Scientist: The target is the C-terminal domain of a Eubacteriales protein related to the sporulation initiation factor Spo0A: MTQERIFEELNRIGVPTNVQGRYYIETALDWILRQPGHRYAITKELYPMVAKIYGVTANNVERAIRHAIANAFTRGNVEYLNRYFGYTVDSRKDKPTNSEFLTMVARRLQMKGENQHDPDQQS

The starting design is a 78-residue minibinder: MSIEEVRELFKQLRNASPEEALEILREFQEEHDDKEVEEAVEEFEALGGNASREEYQRVIHRFFFFLARLLIEAAEAQ

Predicted starting complex, target first:
Amino acid sequence: MTQERIFEELNRIGVPTNVQGRYYIETALDWILRQPGHRYAITKELYPMVAKIYGVTANNVERAIRHAIANAFTRGNVEYLNRYFGYTVDSRKDKPTNSEFLTMVARRLQMKGENQHDPDQQS
Amino acid sequence: MSIEEVRELFKQLRNASPEEALEILREFQEEHDDKEVEEAVEEFEALGGNASREEYQRVIHRFFFFLARLLIEAAEAQ
Repeated sequence: MTQERIFEELNRIGVPTNVQGRYYIETALDWILRQPGHRYAITKELYPMVAKIYGVTANNVERAIRHAIANAFTRGNVEYLNRYFGYTVDSRKDKPTNSEFLTMVARRLQMKGENQHDPDQQS
Repeated sequence: MSIEEVRELFKQLRNASPEEALEILREFQEEHDDKEVEEAVEEFEALGGNASREEYQRVIHRFFFFLARLLIEAAEAQ
């Protein structure tokens, strides 16, 4: 179930399945989702954890994730992806950072169905 | 199966052609009498030789996700 939700969401976003960073993002999201509310240091905790699992370096993980995100934003419609991620990819006009991307996707997976812009709702 | 065996499997599969990947998975299944590994190999074999690249990637990603979760759970247990 969790694997299917992550896999389908990343497909919807447009992350290619045939790049190394795709595997790292899938594992990273699983790790994040298993710790709701946990604040983590991406450089000190997430990259080393993924690197240990896949037998690569933390730098390789960082670069591979960044490349996978860049591929998604290069091949996809930027305006569509901006609507998907809300204001995080707004006036800066760049693709999200690794941390921004992972945070936004994890939040959406946790909150599915609440991504409507409705000012009448209580927070 | 040990953490180091799982990591070696990741490295081998990551660099493998589709034909090499099937052989690696079958050898791993023969060396490890694990139900989840058997199910993964059966999924991969069910694709047959005519499967698209996307179909292969879906099965490989499911298998890697399973292995990665095992390693995360092992690290959390101790």

Where do they meet?

Colleague: Binder helix 4 lies across a mostly helical site. Its H61 sits among target F7, T17, R22, Y23 and E26, and its far end reaches target D30, R34 and I53. Helix 1 adds contacts around target Y54. These structures are computed, and every effect on binding comes from a calculation rather than an experiment.

Scientist: How does F64G/L71Y compare with the start?

Colleague: It ranks far worse. Binder F64 originally rests on target Y23, and L71 on target I53, but this candidate has no reliable pose. Glycine removes a ring and may loosen helix 4, while tyrosine may crowd its neighbours.

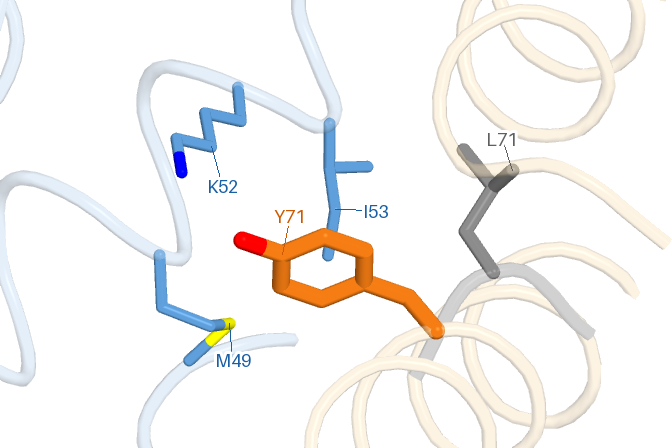
L71Y is shown near target M49, K52 and I53, with the old side chain gray, the new one orange and target residues blue. The close-ups each come from a single predicted structure, whose polar contacts are dashed; the text goes by what most predictions agree on, which may be fewer bonds.

Scientist: What about F10V/R58H?

Colleague: Predicted affinity is much lower. At the start, binder F10 covers target I53 and Y54, and R58 lies against target F7. Both replacements are shorter and may not reach, though the placement is too uncertain to tell.

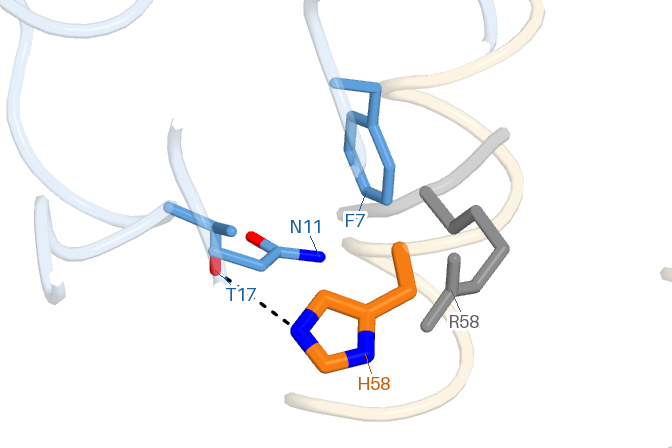
R58H is shown with target F7, N11 and T17.

Scientist: And R14M/I72L?

Colleague: It ranks about the same, so the start remains the current lead. Binder R14 only grazes target Q20, whereas methionine settles against Y23. Leucine at 72 keeps target I53 but trades W31 and M49 for K52. The binder also shifts, and its H61 loses a hydrogen bond to the target T17 backbone while gaining one to Y54, so gains and losses may cancel.

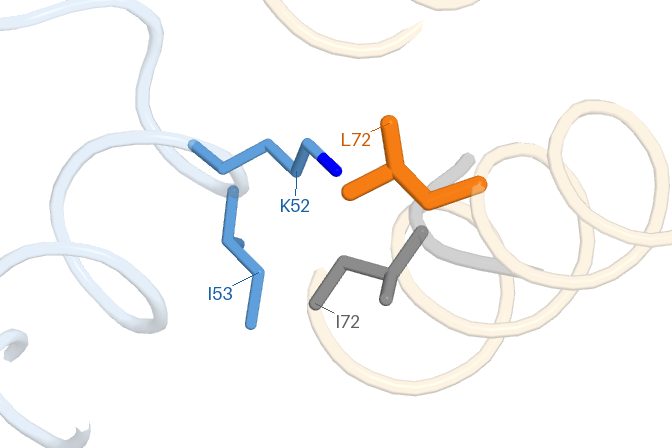
I72L appears beside target K52 and I53, with the old binder laid onto the new pose.

Scientist: What does R7V/L71M do?

Colleague: It underperforms badly in silico, with no dependable pose. Binder R7 normally meets target G55, and L71 meets target I53. Valine is short and a poor helix former, and methionine is more flexible than leucine, so either mutation could contribute.

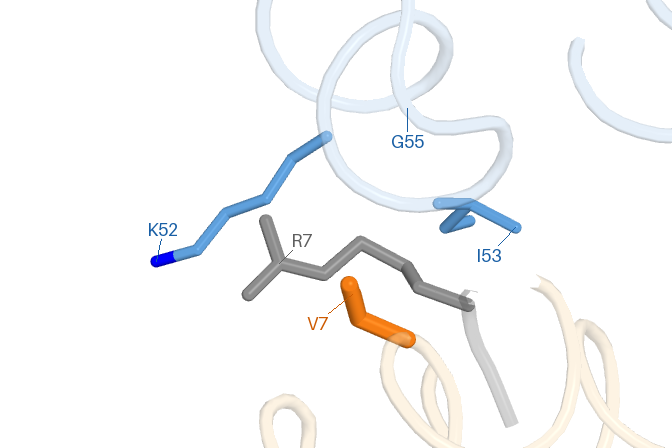
R7V is shown near target K52, I53 and G55.

Scientist: How about E73Y/E76L, at the end of helix 4?

Colleague: Predicted affinity is essentially unchanged, and the pair is not kept. Both glutamates form salt bridges with target R34. Tyrosine still lies against that arginine and hydrogen bonds to it, while leucine finds no lasting partner. Those salt bridges therefore seem replaceable.

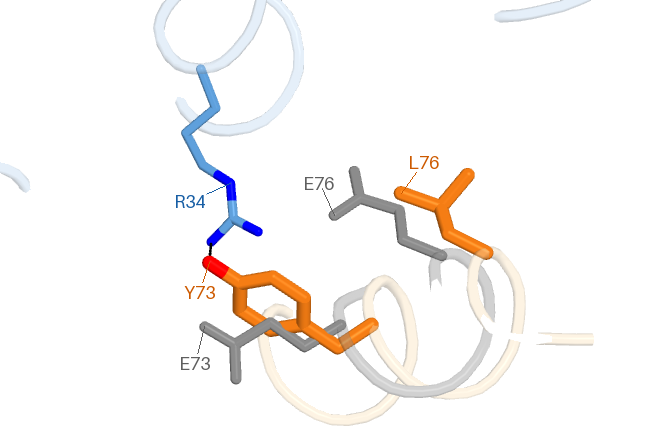
E73Y and E76L are shown with target R34.

Scientist: What happens with R7V/F10A?

Colleague: It ranks worse. Both mutations shorten helix 1 side chains that touch the target from I53 to G55. Losing that cover is a plausible cost, but the new contacts cannot be assigned with confidence.

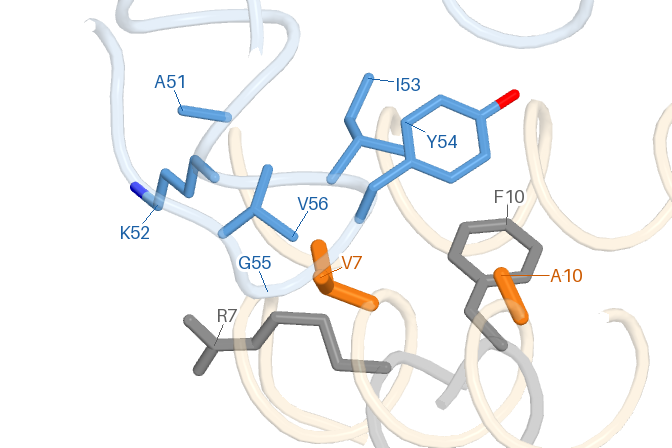
R7V and F10A appear near target I53, Y54 and G55, with the variant laid onto the earlier design's pose.

Scientist: And N50D/H61E?

Colleague: Predicted affinity falls sharply, and no trustworthy pose emerges. Binder N50 is in a loop without a stable target partner, whereas H61 hydrogen bonds to target E26 and the T17 backbone. I suspect the glutamate, which would replace a ring with a negative charge beside E26, but its effect is not isolated.

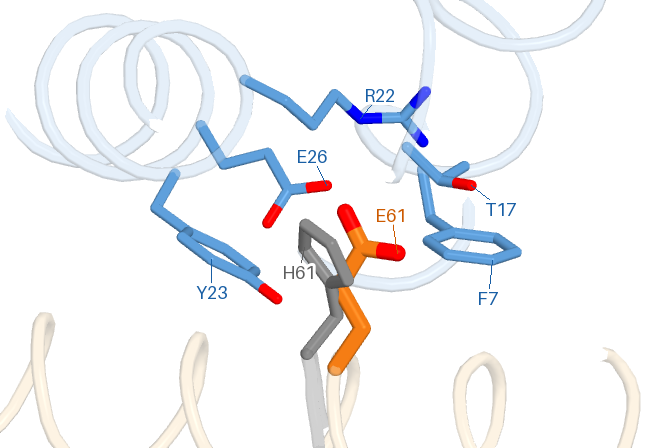
H61E is shown among target F7, T17, R22, Y23 and E26.

Scientist: How does H61S/R62A/I72L fare?

Colleague: It underperforms in silico, and its placement is unresolved. Serine is probably too small to fill the histidine's niche. Alanine also removes most of the side chain that meets target Q3, and leucine changes the shape facing target W31, M49 and I53, so the cause may be shared.

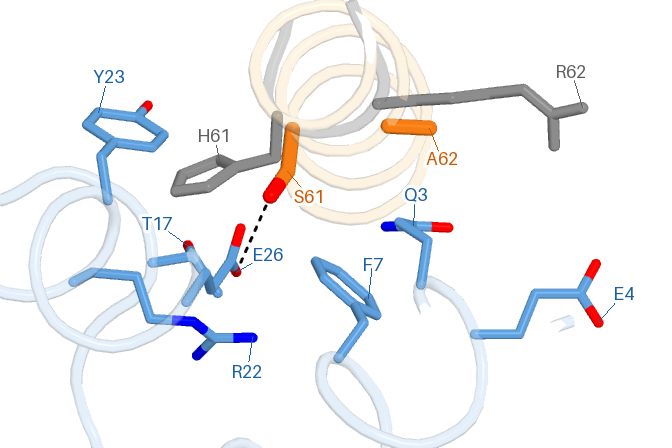
H61S and R62A are shown with target Q3, F7, T17, Y23 and E26.

Scientist: What about R14M/R58K/I72L?

Colleague: It ranks better and becomes the current lead. Binder M14 now nestles against target V19, Q20 and Y23, and L72 against target W31 and M49. Lysine at 58 keeps the contact with target F7 and adds a salt bridge to E8. Since R14M/I72L alone is neutral, R58K makes the difference in this background, perhaps through that charge pairing.

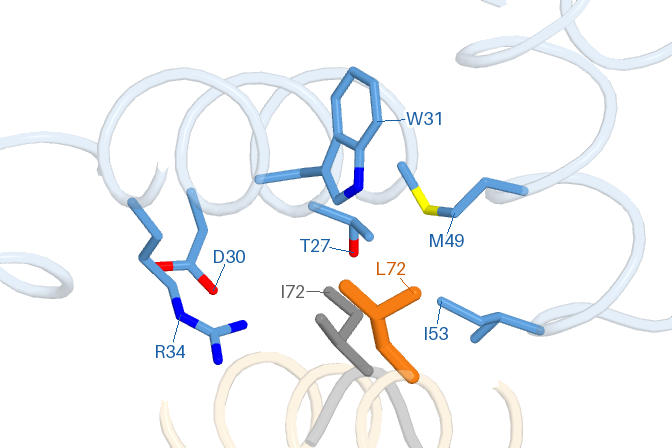
I72L is shown near target W31, M49 and I53.

Scientist: From there, what does I3V/K58R do?

Colleague: Predicted affinity is far lower. Either residue at binder position 3 only brushes target K52 and I53. Arginine keeps target F7 but lacks the E8 bridge, and the pose moves, pulling binder H61 away from target F7 and the T17 backbone. This fits a preference for lysine, although I3V may contribute.

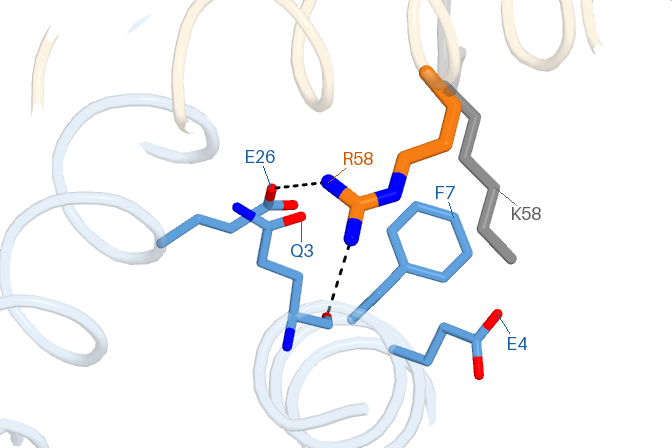
K58R appears near target Q3, E4, F7 and E26, with the old binder laid onto the new pose.

Scientist: And R62E/E76V?

Colleague: This candidate outperforms the current lead in silico, so both mutations carry forward. Glutamate at 62 touches target Q3 as arginine does, and valine at 76 gives up a faint contact with target W31. Elsewhere, binder M14 and F64 gain target Y54 while other contacts disappear. The mutated residues' own contacts do not explain the gain.

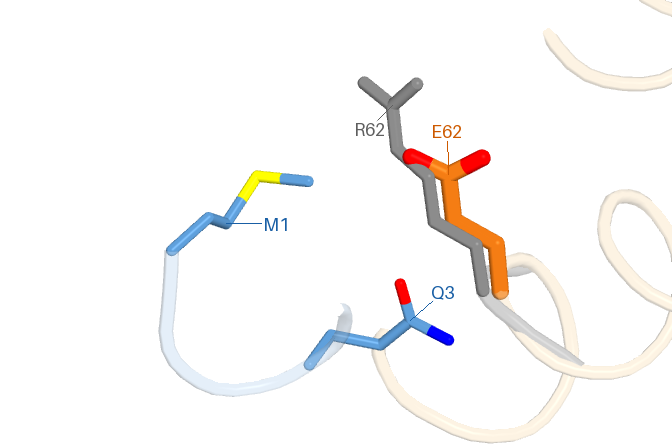
R62E is shown beside target M1 and Q3.

Scientist: What comes of F66L/A68D?

Colleague: It ranks far worse and cannot be placed reliably. In the current lead, binder F66 leans on target Q3, and A68 sits just within reach of target T27, I53 and Y54. Aspartate would put a charge in that largely nonpolar space, which may cost more than losing the ring at 66.

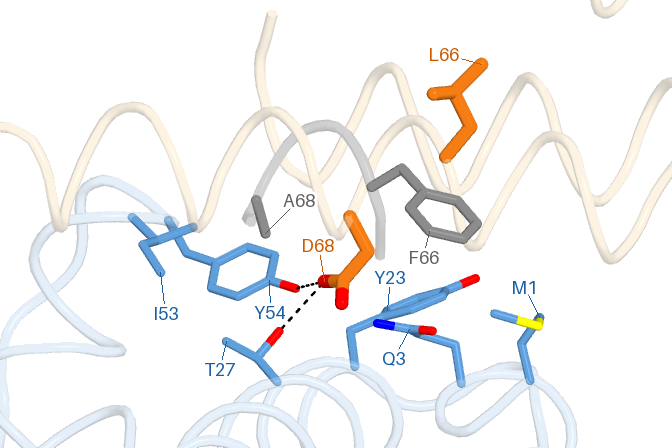
A68D and F66L are shown with target Q3, T27, I53 and Y54.

Scientist: How about F66W/L71V?

Colleague: Modelled affinity drops steeply. Tryptophan loses the contact with target Q3, valine loses target I53, and the binder shifts so that its F10 and M14 leave target Y54. One side chain may be too bulky, or the other too short.

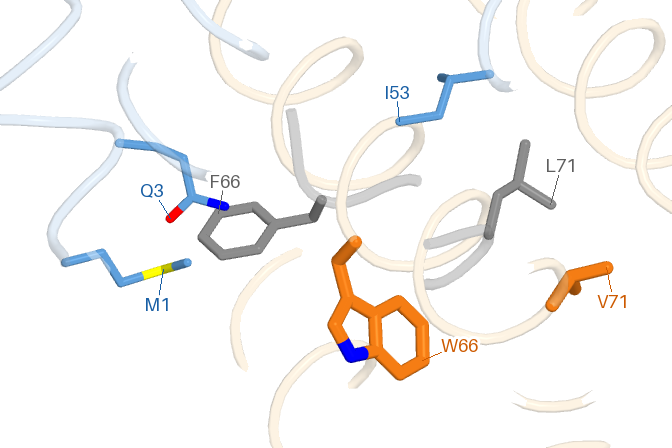
F66W and L71V are shown with target M1, Q3 and I53.

Scientist: And R7S/F65W/R69Y?

Colleague: It underperforms heavily in silico, without a credible pose. Binder R7 in the current lead hydrogen bonds to the target K52 backbone, F65 fits against target Q3, I6 and D30, and R69 forms a salt bridge with that aspartate. The mutations alter reach, bulk and charge at once, so none can be singled out.

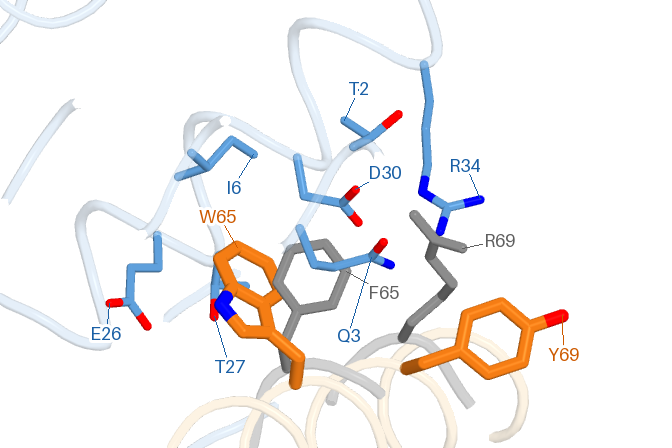
F65W and R69Y are shown near target Q3, I6, D30 and R34.

Scientist: What does F10Y/R69A give?

Colleague: Much lower predicted affinity, and an uncertain pose. Tyrosine adds a hydroxyl to the ring facing target Y54. Alanine removes a positive charge close to target R34, but also the means to pair with D30. Any relief from repulsion seems outweighed.

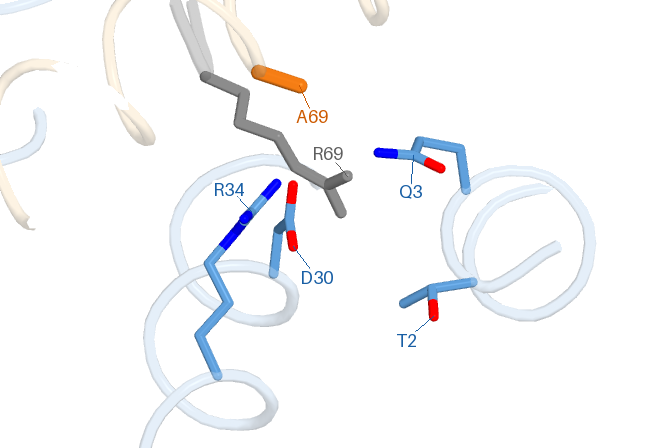
R69A is shown with target T2, Q3, D30 and R34.

Scientist: What about H61I/F64L?

Colleague: It ranks far worse. Isoleucine still touches target F7 and T17, but its side chain cannot make histidine's hydrogen bonds. Leucine keeps target Y23 and loses Y54, and the pose shifts. Plain hydrocarbon side chains appear to be poor substitutes for this pair of rings.

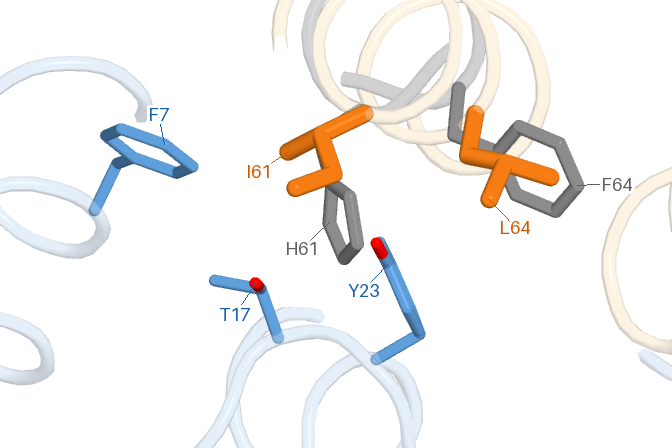
H61I and F64L appear near target F7, T17 and Y23, with the old binder laid onto the new pose.

Scientist: How does L71I/A75L fare?

Colleague: Predicted affinity is higher, making this the current lead. Isoleucine preserves the contact with target I53, and leucine at 75 reaches target K52, where alanine has no stable contact. Covering the nonpolar stem of that lysine may explain the gain, even though binder L72 loses target W31. Neither mutation is tested alone.

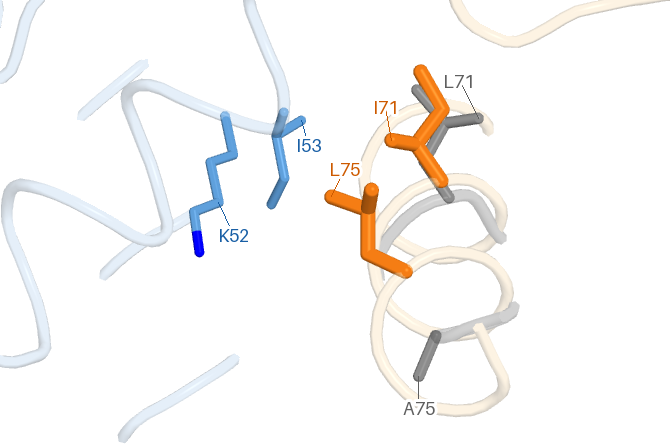
L71I and A75L are shown beside target K52 and I53.

Scientist: And F10L/K58M?

Colleague: It underperforms by a wide margin in silico. Leucine still meets target Y54, and methionine keeps target F7 and adds E4, while binder H61, F66 and L72 each lose a contact. The missing ring or charge may matter, but K58 has no salt bridge to target E8 in the current lead, so a broken bridge is not the explanation.

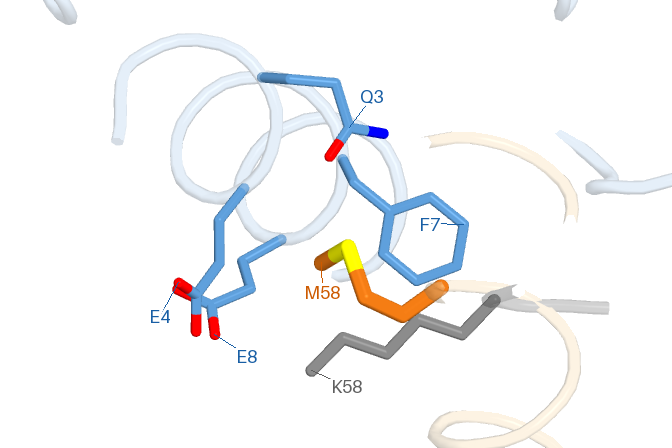
K58M is shown with target Q3, E4, F7 and E8.

Scientist: What happens with E62A/F65L?

Colleague: It ranks much worse. Alanine retains target Q3. Leucine keeps target Q3 and D30 but exchanges I6 for E26 and T27, and binder M14 loses target Y54. Phenylalanine may fit this patch better, though losing the charge at 62 could also count.

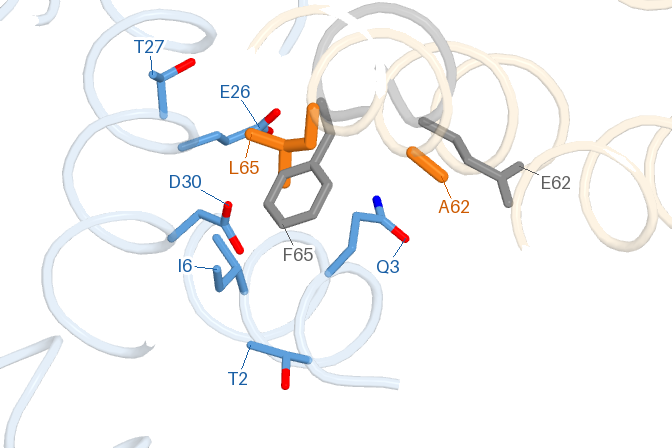
F65L and E62A are shown near target Q3, I6, E26, T27 and D30.

Scientist: Which design is best overall?

Colleague: The one carrying R14M/R58K/R62E/L71I/I72L/A75L/E76V. It ranks far better than the start, and its interface is predicted with confidence: MSIEEVRELFKQLMNASPEEALEILREFQEEHDDKEVEEAVEEFEALGGNASREEYQKVIHEFFFFLARLILEALVAQ

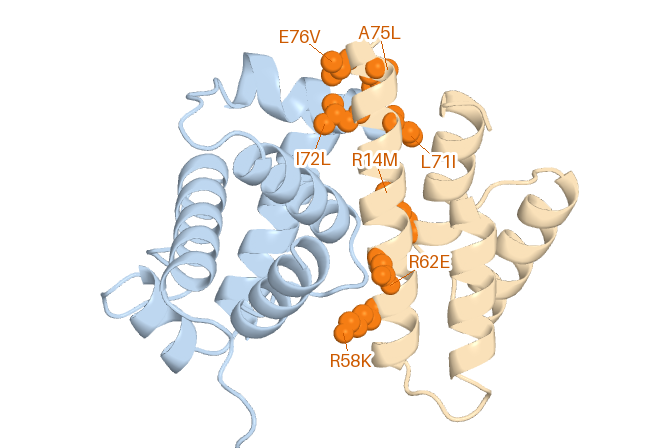
The whole final complex is shown with the target pale blue, the binder pale orange and side chains that differ from the start as orange spheres.

Scientist: So what does this target want from a binder?

Colleague: The predictions favor histidine at binder position 61, hydrogen bonding to target E26 and the T17 backbone. They favor phenylalanines at 10 and 64 and methionine at 14 around target Y23 and Y54, with phenylalanines at 65 and 66 near target Q3. Isoleucine at 71 and leucines at 72 and 75 cover target M49, K52 and I53. Around these, the preferred design has R7 reaching the target K52 backbone, K58 against target F7, E62 beside target Q3, and R69 paired with target D30.

Candidates rank worse when they replace H61, shrink or enlarge those phenylalanines, put aspartate at 68, or remove the arginine at 7 or 69. Those mutations come in combinations, so each warning is an inference. Binder positions 73 and 76 look the most open to change.